Interviewer: The surface this binder covers combines a helical patch of tyrosines and leucine with a strand rich in aspartates. It belongs to a DUF2442 domain-containing protein from Pseudomonadota.

The target sequence is: MNKPPLIRAVKAQPPLTLVITWSTGETLPVDVSRLVRRYKLYGPLRDPAHFRKAKADAWGHAVQWPGDVDMGADPLYEMAREQAGEWGPERFAAWMARHDLSLNTAAEALGLSRRTMAHYRTGSRPIPHVVALACEALSARWAAKAA

The starting minibinder, 69 residues long, is: MIDKLTKEEVLKLAKELFSMMSRGLRSFLKYIKITKGVDIKLPESLRKKYFSSPEEAAEEVIKLIEEQK

This is the structural model for those sequences.
């Protein structure tokens, strides 16, 4: 099914980590401390006893806690994939900005076309894992040269 | 004070909802109450309503606001 992933199971691992089994078959940890810092409604989740009460909702659309507070499956999946090292267009754009890359110079660095770089930056094409690894390797190489 | 929410404010809140919470009407109305202090009644027929976009969510809530004025 080509639907957004749903939550099949969840287990809290304080502090502020959820281990989620997704409808994709993946089981991934996700650190939700970013959401807790950003949004005041999540403040009570800093208490480990309260955080442990996390439950998947009946439809798999959210993780829920007592007090009618939840986190949505879609943002949780994006965070889980990002934290596992998957690259989306925002991460690609940030990588380009960090290294002062234009579409042309990113293409030269990766041995790919400018058009492909534009697709990665807009998200119109997914970034292959091999490209994500290449970007990380270039960052590391460039950092080692500056040392 | 249900009549204090503009369409622009409701859309902004819907976009925030989509960044963090379940994309259902119940969650959205709770978020509006928490952030703006506005209590919008959840009709029984819409208890399980779920949204695919912030725009859809905002349109539904604006409709409820107009109906409950």
């Amino acid at each position: 099914m080509n639907k957004p992933p749903l939550i099949r199971a969840v287990k809290a691992q304080p502090p502020l980590t959820l281990v989620i089994t997704w409808s994709t078959g993946e089981t991934l940890p996700v650190d939700v401390s970013r959401l807790v810092r950003r949004y005041k409604l999540y403040g009570p989740l800093r208490d480990p006893a309260h955080f442990r009460k996390a439950k998947a909702d009946a439809w798999g659309h959210a993780v829920q806690w007592p007090g009618d507070v939840d986190m949505g499956a879609d943002p949780l999946y994006e965070m889980a994939r990002e934290q596992a090292g998957e690259w989306g267009p925002e991460r690609f754009a940030a990588w380009m900005a960090r290294h002062d890359l234009s579409l042309n110079t990113a293409a030269e660095a990766l041995g790919l076309s400018r058009r492909t770089m534009a697709h990665y930056r807009t998200g119109s094409r997914p970034i292959p894992h091999v490209v994500a690894l290449a970007c990380e390797a270039l960052s590391a190489r460039w950092a080692a040269k500056a040392a | 004070m249900i009549d204090k929410l503009t369409k622009e404010e409701v859309l902004k809140l819907a976009k925030e909802l989509f960044s963090m919470m379940s994309r259902g009407l119940r969650s959205f109305l709770k978020y509006i109450k928490i952030t703006k202090g506005v209590d919008i009644k959840l009709p029984e027929s819409l208890r399980k309503k779920y949204f695919s976009s912030p725009e859809e969510a905002a349109e539904e809530v604006i409709k409820l606001i107009e109906e409950q004025k």

How do they meet?

Designer: The binder's first helix ends against target Tyr39, Leu41 and Tyr42, while the following loop and second helix meet target Asp68, Asp70 and Asp74. All structures and outcomes here are computed, not measured. Each variant carries substitutions in the binder and is compared with the reference, the best design so far.

Interviewer: What happens to binding with methionine 20 to tryptophan, serine 22 to threonine and lysine 48 to tryptophan?

Designer: Predicted binding strength falls sharply. In the reference, Met20 nestles against target Tyr39, Leu41 and Tyr42, Ser22's backbone hydrogen-bonds to target Asp70, and Lys48 rests on target Trp59. The variant cannot be placed reliably. Tryptophan may crowd position 20, but no substitution is isolated.

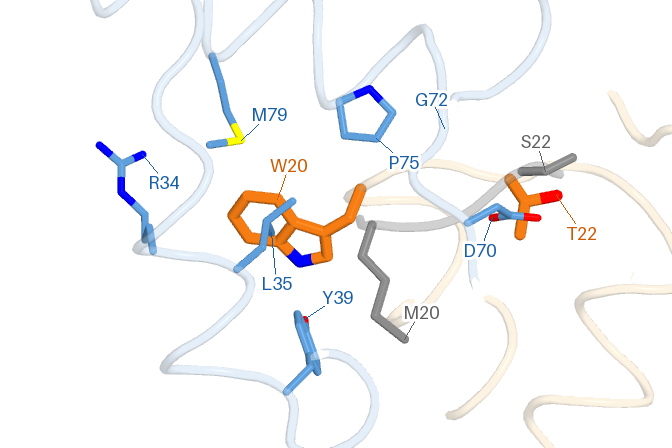
Methionine 20 to tryptophan and serine 22 to threonine are overlaid on the reference pose near target Tyr39 and Asp70, with old side chains gray, new ones orange and target residues blue. The close-ups each come from a single predicted structure, whose polar contacts are dashed; the description keeps to bonds found in a majority of the models.

Interviewer: Is binding impaired by methionine 21 to serine?

Designer: Yes, it is predicted to be impaired. Met21, in the first helix, lies against target Leu41 and Asp70, and with serine no dependable arrangement emerges. A polar hydroxyl may suit this partly greasy spot poorly.

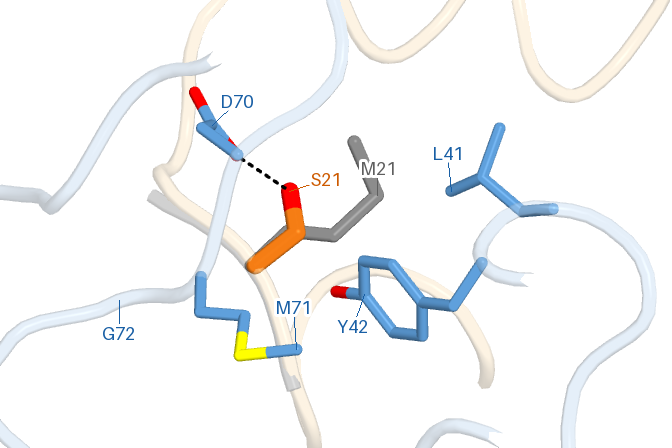
Methionine 21 to serine is shown near target Leu41, Tyr42 and Asp70.

Interviewer: True or false: methionine 20 to leucine would outperform the reference.

Designer: False, it is expected to underperform. Leucine keeps the contact with target Tyr39 and the backbone hydrogen bond to Gly72, but loses Leu41 and Tyr42, perhaps because it is shorter and branched. New polar contacts elsewhere, including binder Arg26 with target Asp68, come alongside lost packing on target Trp59 and His61.

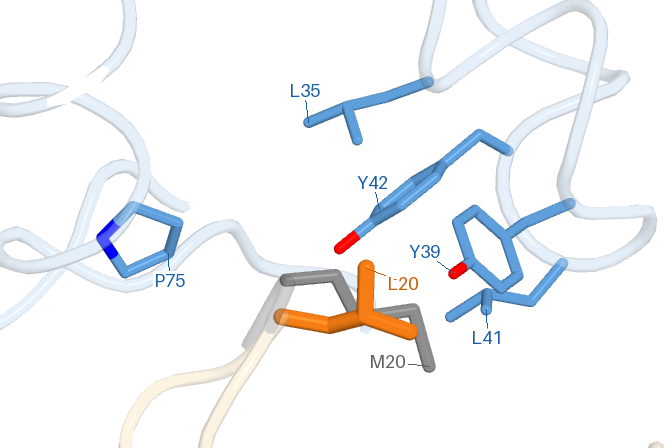
Methionine 20 to leucine appears beside target Tyr39, Leu41 and Tyr42.

Interviewer: Does a variant with serine 19 to tryptophan, arginine 23 to tyrosine and lysine 30 to asparagine retain less affinity?

Designer: Yes, far less in the prediction. Ser19 only grazes the target, but Arg23 and Lys30 form salt bridges with target Asp74 and Asp68. The variant has no trustworthy pose. Removing positive charges from an acidic interface could explain that, as could the added bulk.

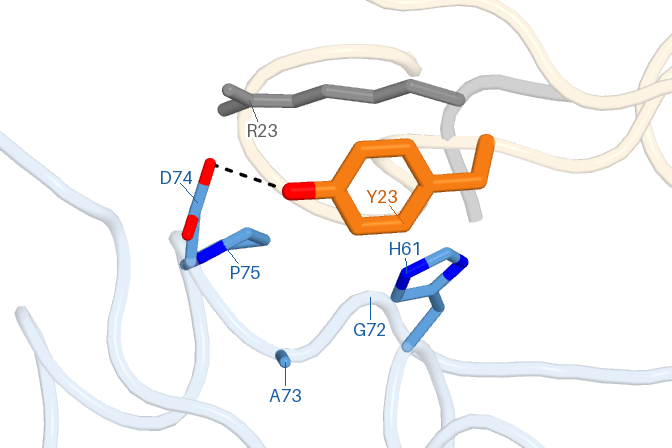
Arginine 23 to tyrosine is drawn with target Asp74 and Pro75.

Interviewer: Do phenylalanine 18 to isoleucine, arginine 23 to lysine and lysine 30 to arginine weaken or strengthen the grip?

Designer: They greatly weaken the modelled grip. The charges that paired with target Asp74 and Asp68 remain, yet the binder's placement becomes uncertain. Side-chain shape may matter, or Phe18, which merely brushes target Pro75, may support the binder's fold.

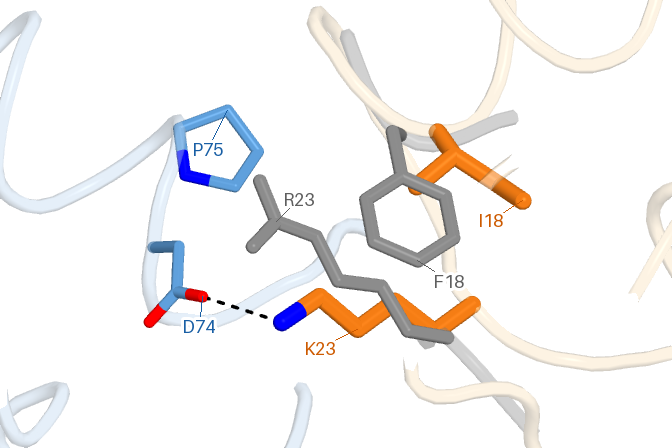
Arginine 23 to lysine and phenylalanine 18 to isoleucine are shown with target Asp74 and Pro75.

Interviewer: Should tyrosine 31 to arginine go into affinity maturation?

Designer: No, it seems to undermine predicted binding severely. Tyr31, in the second helix, hardly reaches target Tyr39, so its contacts don't explain why the variant finds no convincing pose.

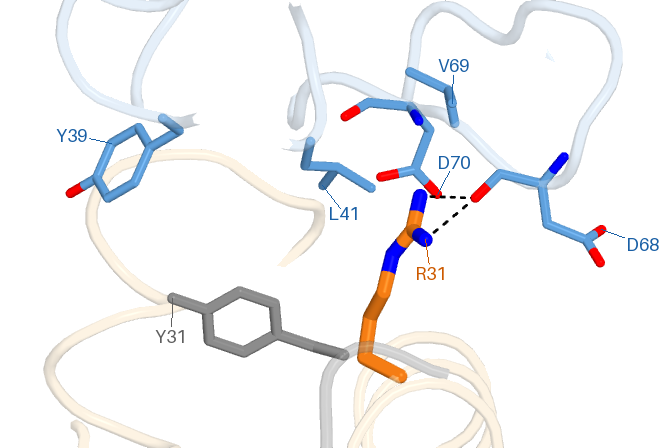
Tyrosine 31 to arginine appears near target Tyr39 and Leu41.

Interviewer: What is the impact of methionine 20 to isoleucine, methionine 21 to leucine and arginine 23 to leucine?

Designer: Computed binding strength drops steeply. Branched side chains replace the flexible methionines around target Leu41, and the charge facing target Asp74 disappears. With no reliable structure, I can't separate these effects.

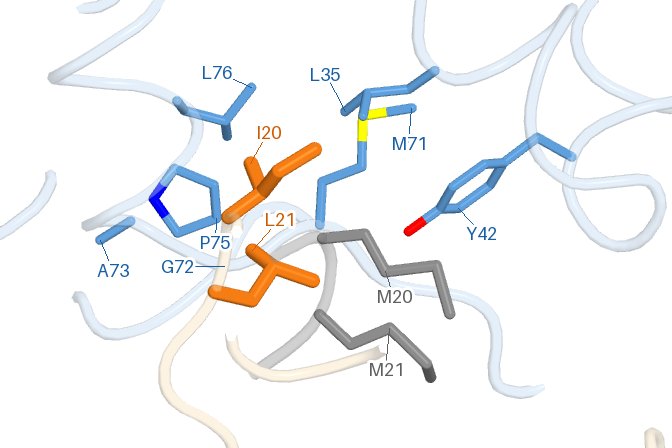
Methionine 20 to isoleucine and methionine 21 to leucine are overlaid on the reference pose near target Tyr42, Met71 and Pro75.

Interviewer: Does tyrosine 50 to arginine impair binding?

Designer: Not at all, predicted binding is enhanced, and this variant becomes the reference. Arg50, in a loop, leans on target His61 as tyrosine did, while binder Lys48 leaves target Trp59. Those contacts don't explain the gain, though positive charge plausibly suits the acidic surroundings.

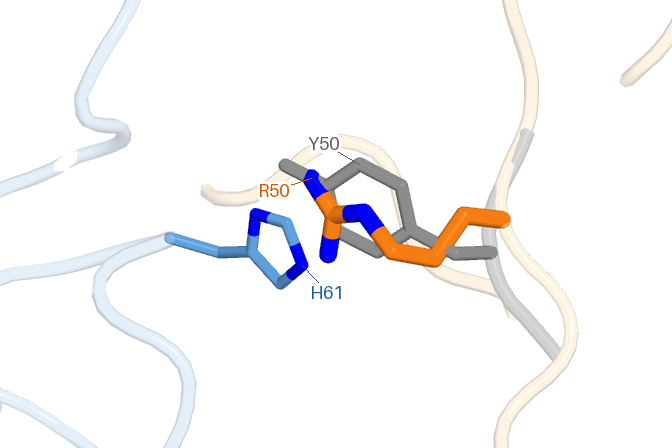
Tyrosine 50 to arginine is drawn beside target His61.

Interviewer: True or false: leucine 17 to phenylalanine, methionine 21 to alanine and leucine 42 to isoleucine would together beat that reference.

Designer: True, by the prediction, and all three carry forward. Where Met21 lay on target Leu41 and Asp70, Ala21 sits against target Met71 and Pro75, its backbone hydrogen-bonding to Tyr42 and Gly72. A small side chain may let the helix approach more closely. Phe17 skims target Leu41, and binder Ile42 makes no steady contact.

Elsewhere, binder Arg26 gains a salt bridge to target Asp68, while Met20 loses its hydrogen bond to target Tyr42 and Arg23 its packing on target Asp74. The credit belongs to the combination.

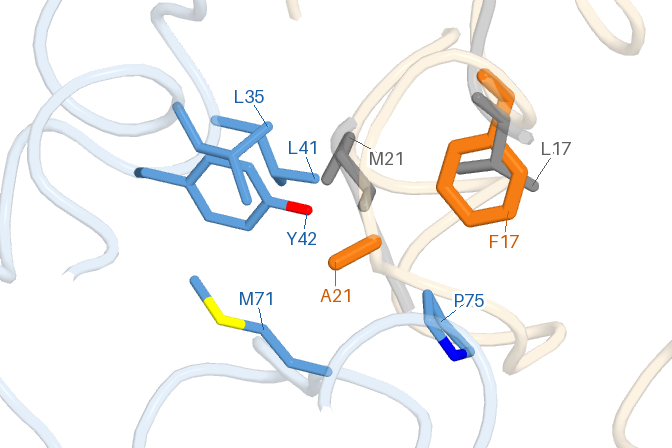
Methionine 21 to alanine and leucine 17 to phenylalanine are shown near target Leu41, Tyr42 and Met71, with the old binder overlaid on the new pose.

Interviewer: Is less affinity retained with arginine 26 to lysine, tyrosine 31 to asparagine and threonine 35 to valine?

Designer: No, this variant is predicted to hold more, and it becomes the reference. Lys26 preserves the salt bridge to target Asp68, Asn31 lightly touches target Tyr39 and Leu41, and Val35 has no lasting target contact. The first helix seems to resettle: Phe17 now presses on target Tyr39 and Leu41, and Ala21 on Tyr39, while Met20 leaves target Tyr42. Which substitution causes that is unclear.

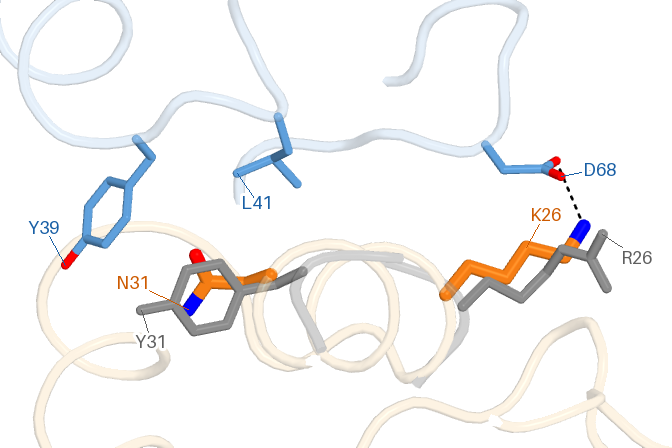
Arginine 26 to lysine and tyrosine 31 to asparagine appear with target Tyr39, Leu41 and Asp68.

Interviewer: Is the grip tightened or loosened by phenylalanine 17 to lysine, alanine 21 to threonine and arginine 50 to leucine?

Designer: The predicted grip is much looser. Lysine puts a charge where Phe17 covered target Tyr39 and Leu41, threonine adds a branch near target Gly72, and leucine cannot keep the salt bridge Arg50 now makes with target Asp70. Any of these might explain the lack of a clear pose.

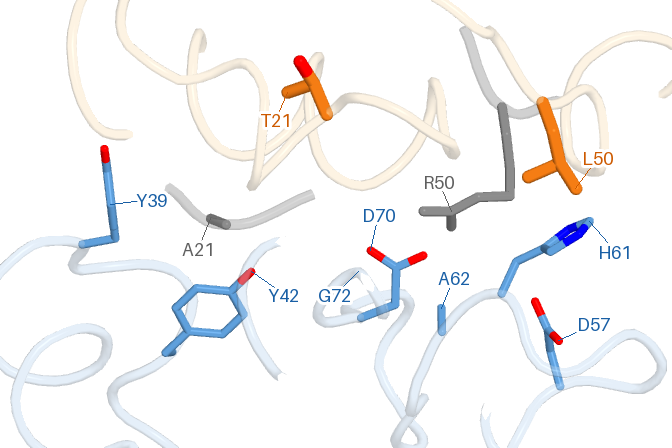
Alanine 21 to threonine and arginine 50 to leucine are overlaid on the reference pose near target Tyr42, His61 and Asp70.

Interviewer: Should phenylalanine 18 to tyrosine, alanine 21 to glutamine and glycine 24 to leucine be taken forward?

Designer: No, they are expected to damage binding badly. Phe18 and Gly24 scarcely touch target Pro75 and Asp70, respectively, whereas Ala21 fits against the target's tyrosines. The variant's placement is unresolved. Glutamine may be too large, or the loop may need glycine's flexibility.

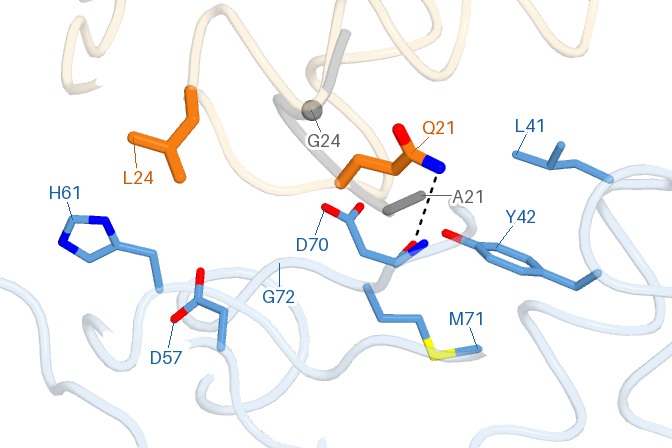
Alanine 21 to glutamine and glycine 24 to leucine are drawn near target Tyr42, Asp70 and Gly72.

Interviewer: How does serine 27 to valine affect binding strength?

Designer: It decreases greatly in the prediction. Ser27, in the second helix, hydrogen-bonds to both the backbone and side chain of target Asp70. Valine still touches that aspartate but has no hydroxyl, probably leaving polar groups covered without a partner. Binder Glu16 also loses its salt bridge to target Arg38 and its hydrogen bond to Tyr39, and Phe17 comes off that tyrosine.

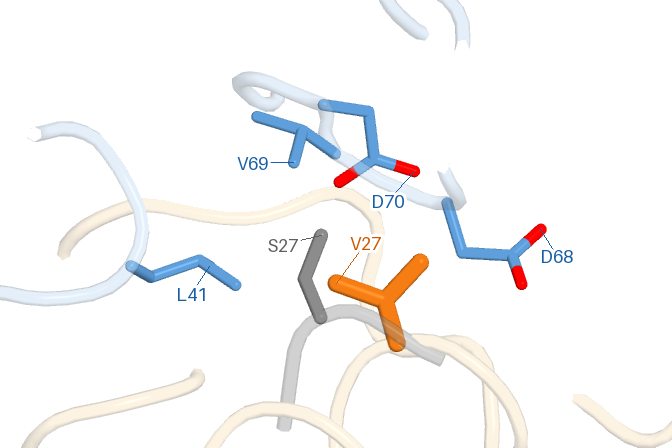
Serine 27 to valine is shown with target Val69 and Asp70.

Interviewer: Is binding impaired by glutamate 16 to aspartate, serine 22 to asparagine and arginine 50 to asparagine?

Designer: Yes, modelled binding is heavily impaired. In the reference, Glu16 reaches target Arg38 and Tyr39, while Ser22 and Arg50 both engage target Asp70. The replacements are all polar, yet no credible complex results, suggesting that reach, shape or charge matters somewhere among them.

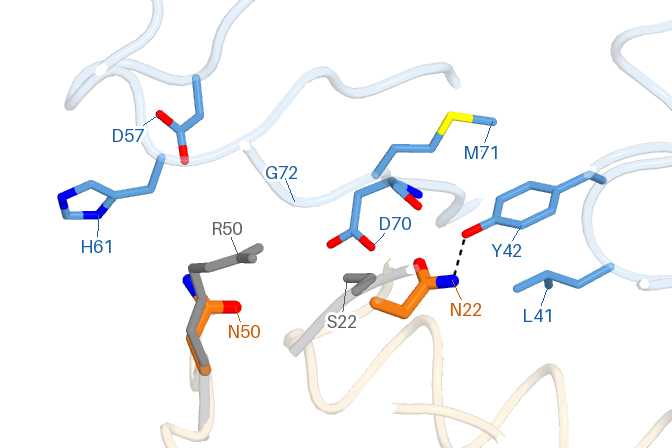
Serine 22 to asparagine and arginine 50 to asparagine appear near target His61 and Asp70.

Interviewer: True or false: phenylalanine 18 to isoleucine, isoleucine 34 to threonine and arginine 50 to lysine would outperform the reference.

Designer: False, the variant is predicted to fall far short. Ile34 rests against target Lys40 and Leu41, and threonine offers less hydrophobic surface. Lysine may not reproduce Arg50's hold on target His61 and Asp70, and the peripheral Phe18 may matter structurally. The pose is too uncertain to decide.

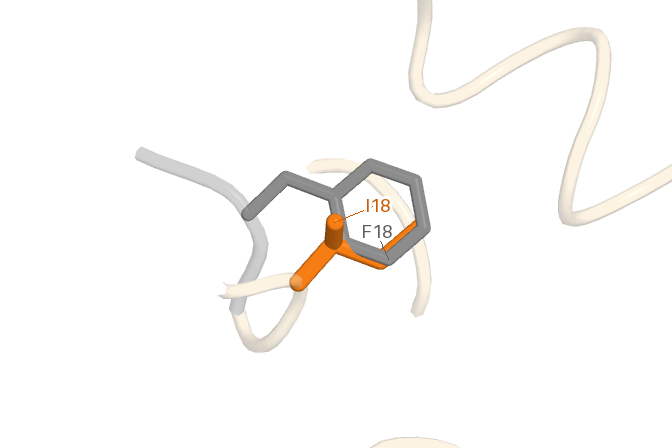
Phenylalanine 18 to isoleucine is overlaid on the reference pose, with no target residue near enough to draw.

Interviewer: Does the alanine 21 to lysine variant retain less affinity?

Designer: Yes, its computed affinity is far lower. Lys21 gains a salt bridge to target Asp70 but gives up alanine's packing on target Tyr39 and Tyr42 and the backbone bond to Gly72. The binder shifts, and its Glu16 and Phe17 lose target Tyr39. The long side chain apparently cannot fit where alanine sat, and the new charge pair does not compensate.

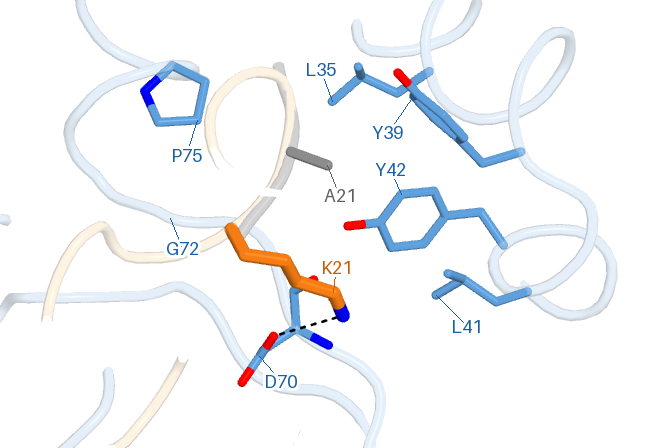
Alanine 21 to lysine is drawn among target Tyr39, Tyr42, Asp70 and Gly72.

Interviewer: Does arginine 50 to lysine alone weaken or strengthen the grip?

Designer: It weakens the predicted grip. Lysine trades target His61 and Asp70 for a salt bridge to Asp57 and contact with Ala62. Binder Met20 regains target Leu41 and Tyr42, but Glu16 loses target Arg38 and Tyr39, and Phe17 also leaves Tyr39. Since the charge is unchanged, arginine's broad, flat tip probably matters.

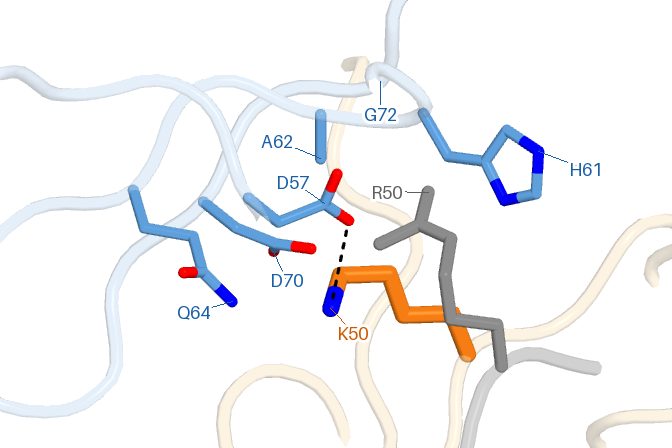
Arginine 50 to lysine is shown with target Asp57, His61, Ala62 and Asp70.

Interviewer: Do phenylalanine 17 to leucine, glycine 24 to serine and lysine 30 to aspartate belong in affinity maturation?

Designer: No, they appear to erode predicted binding drastically. Lys30 lies along target Leu41, Asp68 and Val69 and hydrogen-bonds to the backbone of Gly67. Aspartate there would probably repel Asp68. The variant, which has no settled pose, also lacks Phe17's ring and the loop glycine, so the cause stays open.

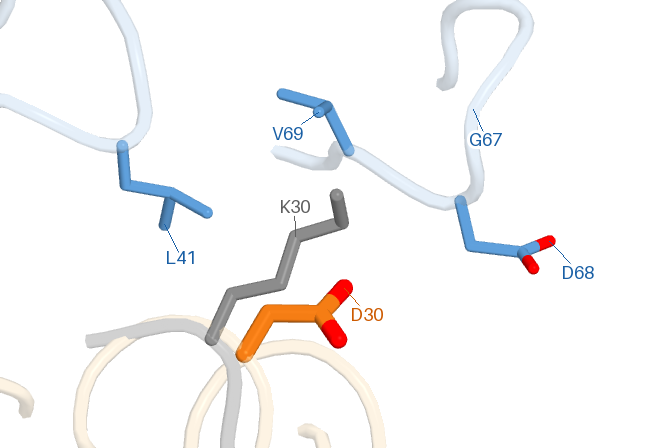
Lysine 30 to aspartate appears beside target Leu41, Gly67, Asp68 and Val69.

Interviewer: Which design comes out best overall?

Designer: The one combining Phe17, Ala21, Lys26, Asn31, Val35, Ile42 and Arg50. It has a confidently modelled interface and is predicted to bind far better than the start.

Its sequence is: MIDKLTKEEVLKLAKEFFSMASRGLKSFLKNIKIVKGVDIKIPESLRKKRFSSPEEAAEEVIKLIEEQK

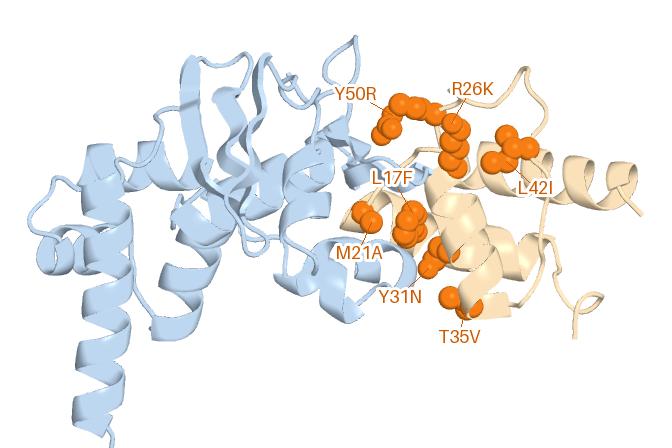
The whole final complex is shown with the target pale blue, the binder pale orange and side chains that differ from the start as orange spheres.

Interviewer: What does this target want from a binder?

Designer: The predictions favor hydrophobic cover for the target's Tyr39, Leu41 and Tyr42 patch, supplied by binder Phe17, Met20, Ala21 and Ile34, with Glu16 pairing with target Arg38 at the edge. In this setting they favor a small, nonpolar residue at position 21, whose backbone meets target Gly72.

Along the acidic strand, they favor lysines at binder positions 26 and 30 beside target Asp68, and serines at 22 and 27 plus arginine at 50 around target Asp70. Single substitutions support the choices at 20, 21, 27 and 50, while the others rest on contacts and grouped changes.

They disfavor leucine at binder position 20, serine or lysine at 21, valine at 27, arginine at 31 and lysine at 50. Every variant altering Phe18, Arg23 or Gly24 also fares much worse, though always with other substitutions present. Even on this acidic surface, positive charge is expected to help only where the side chain carrying it fits.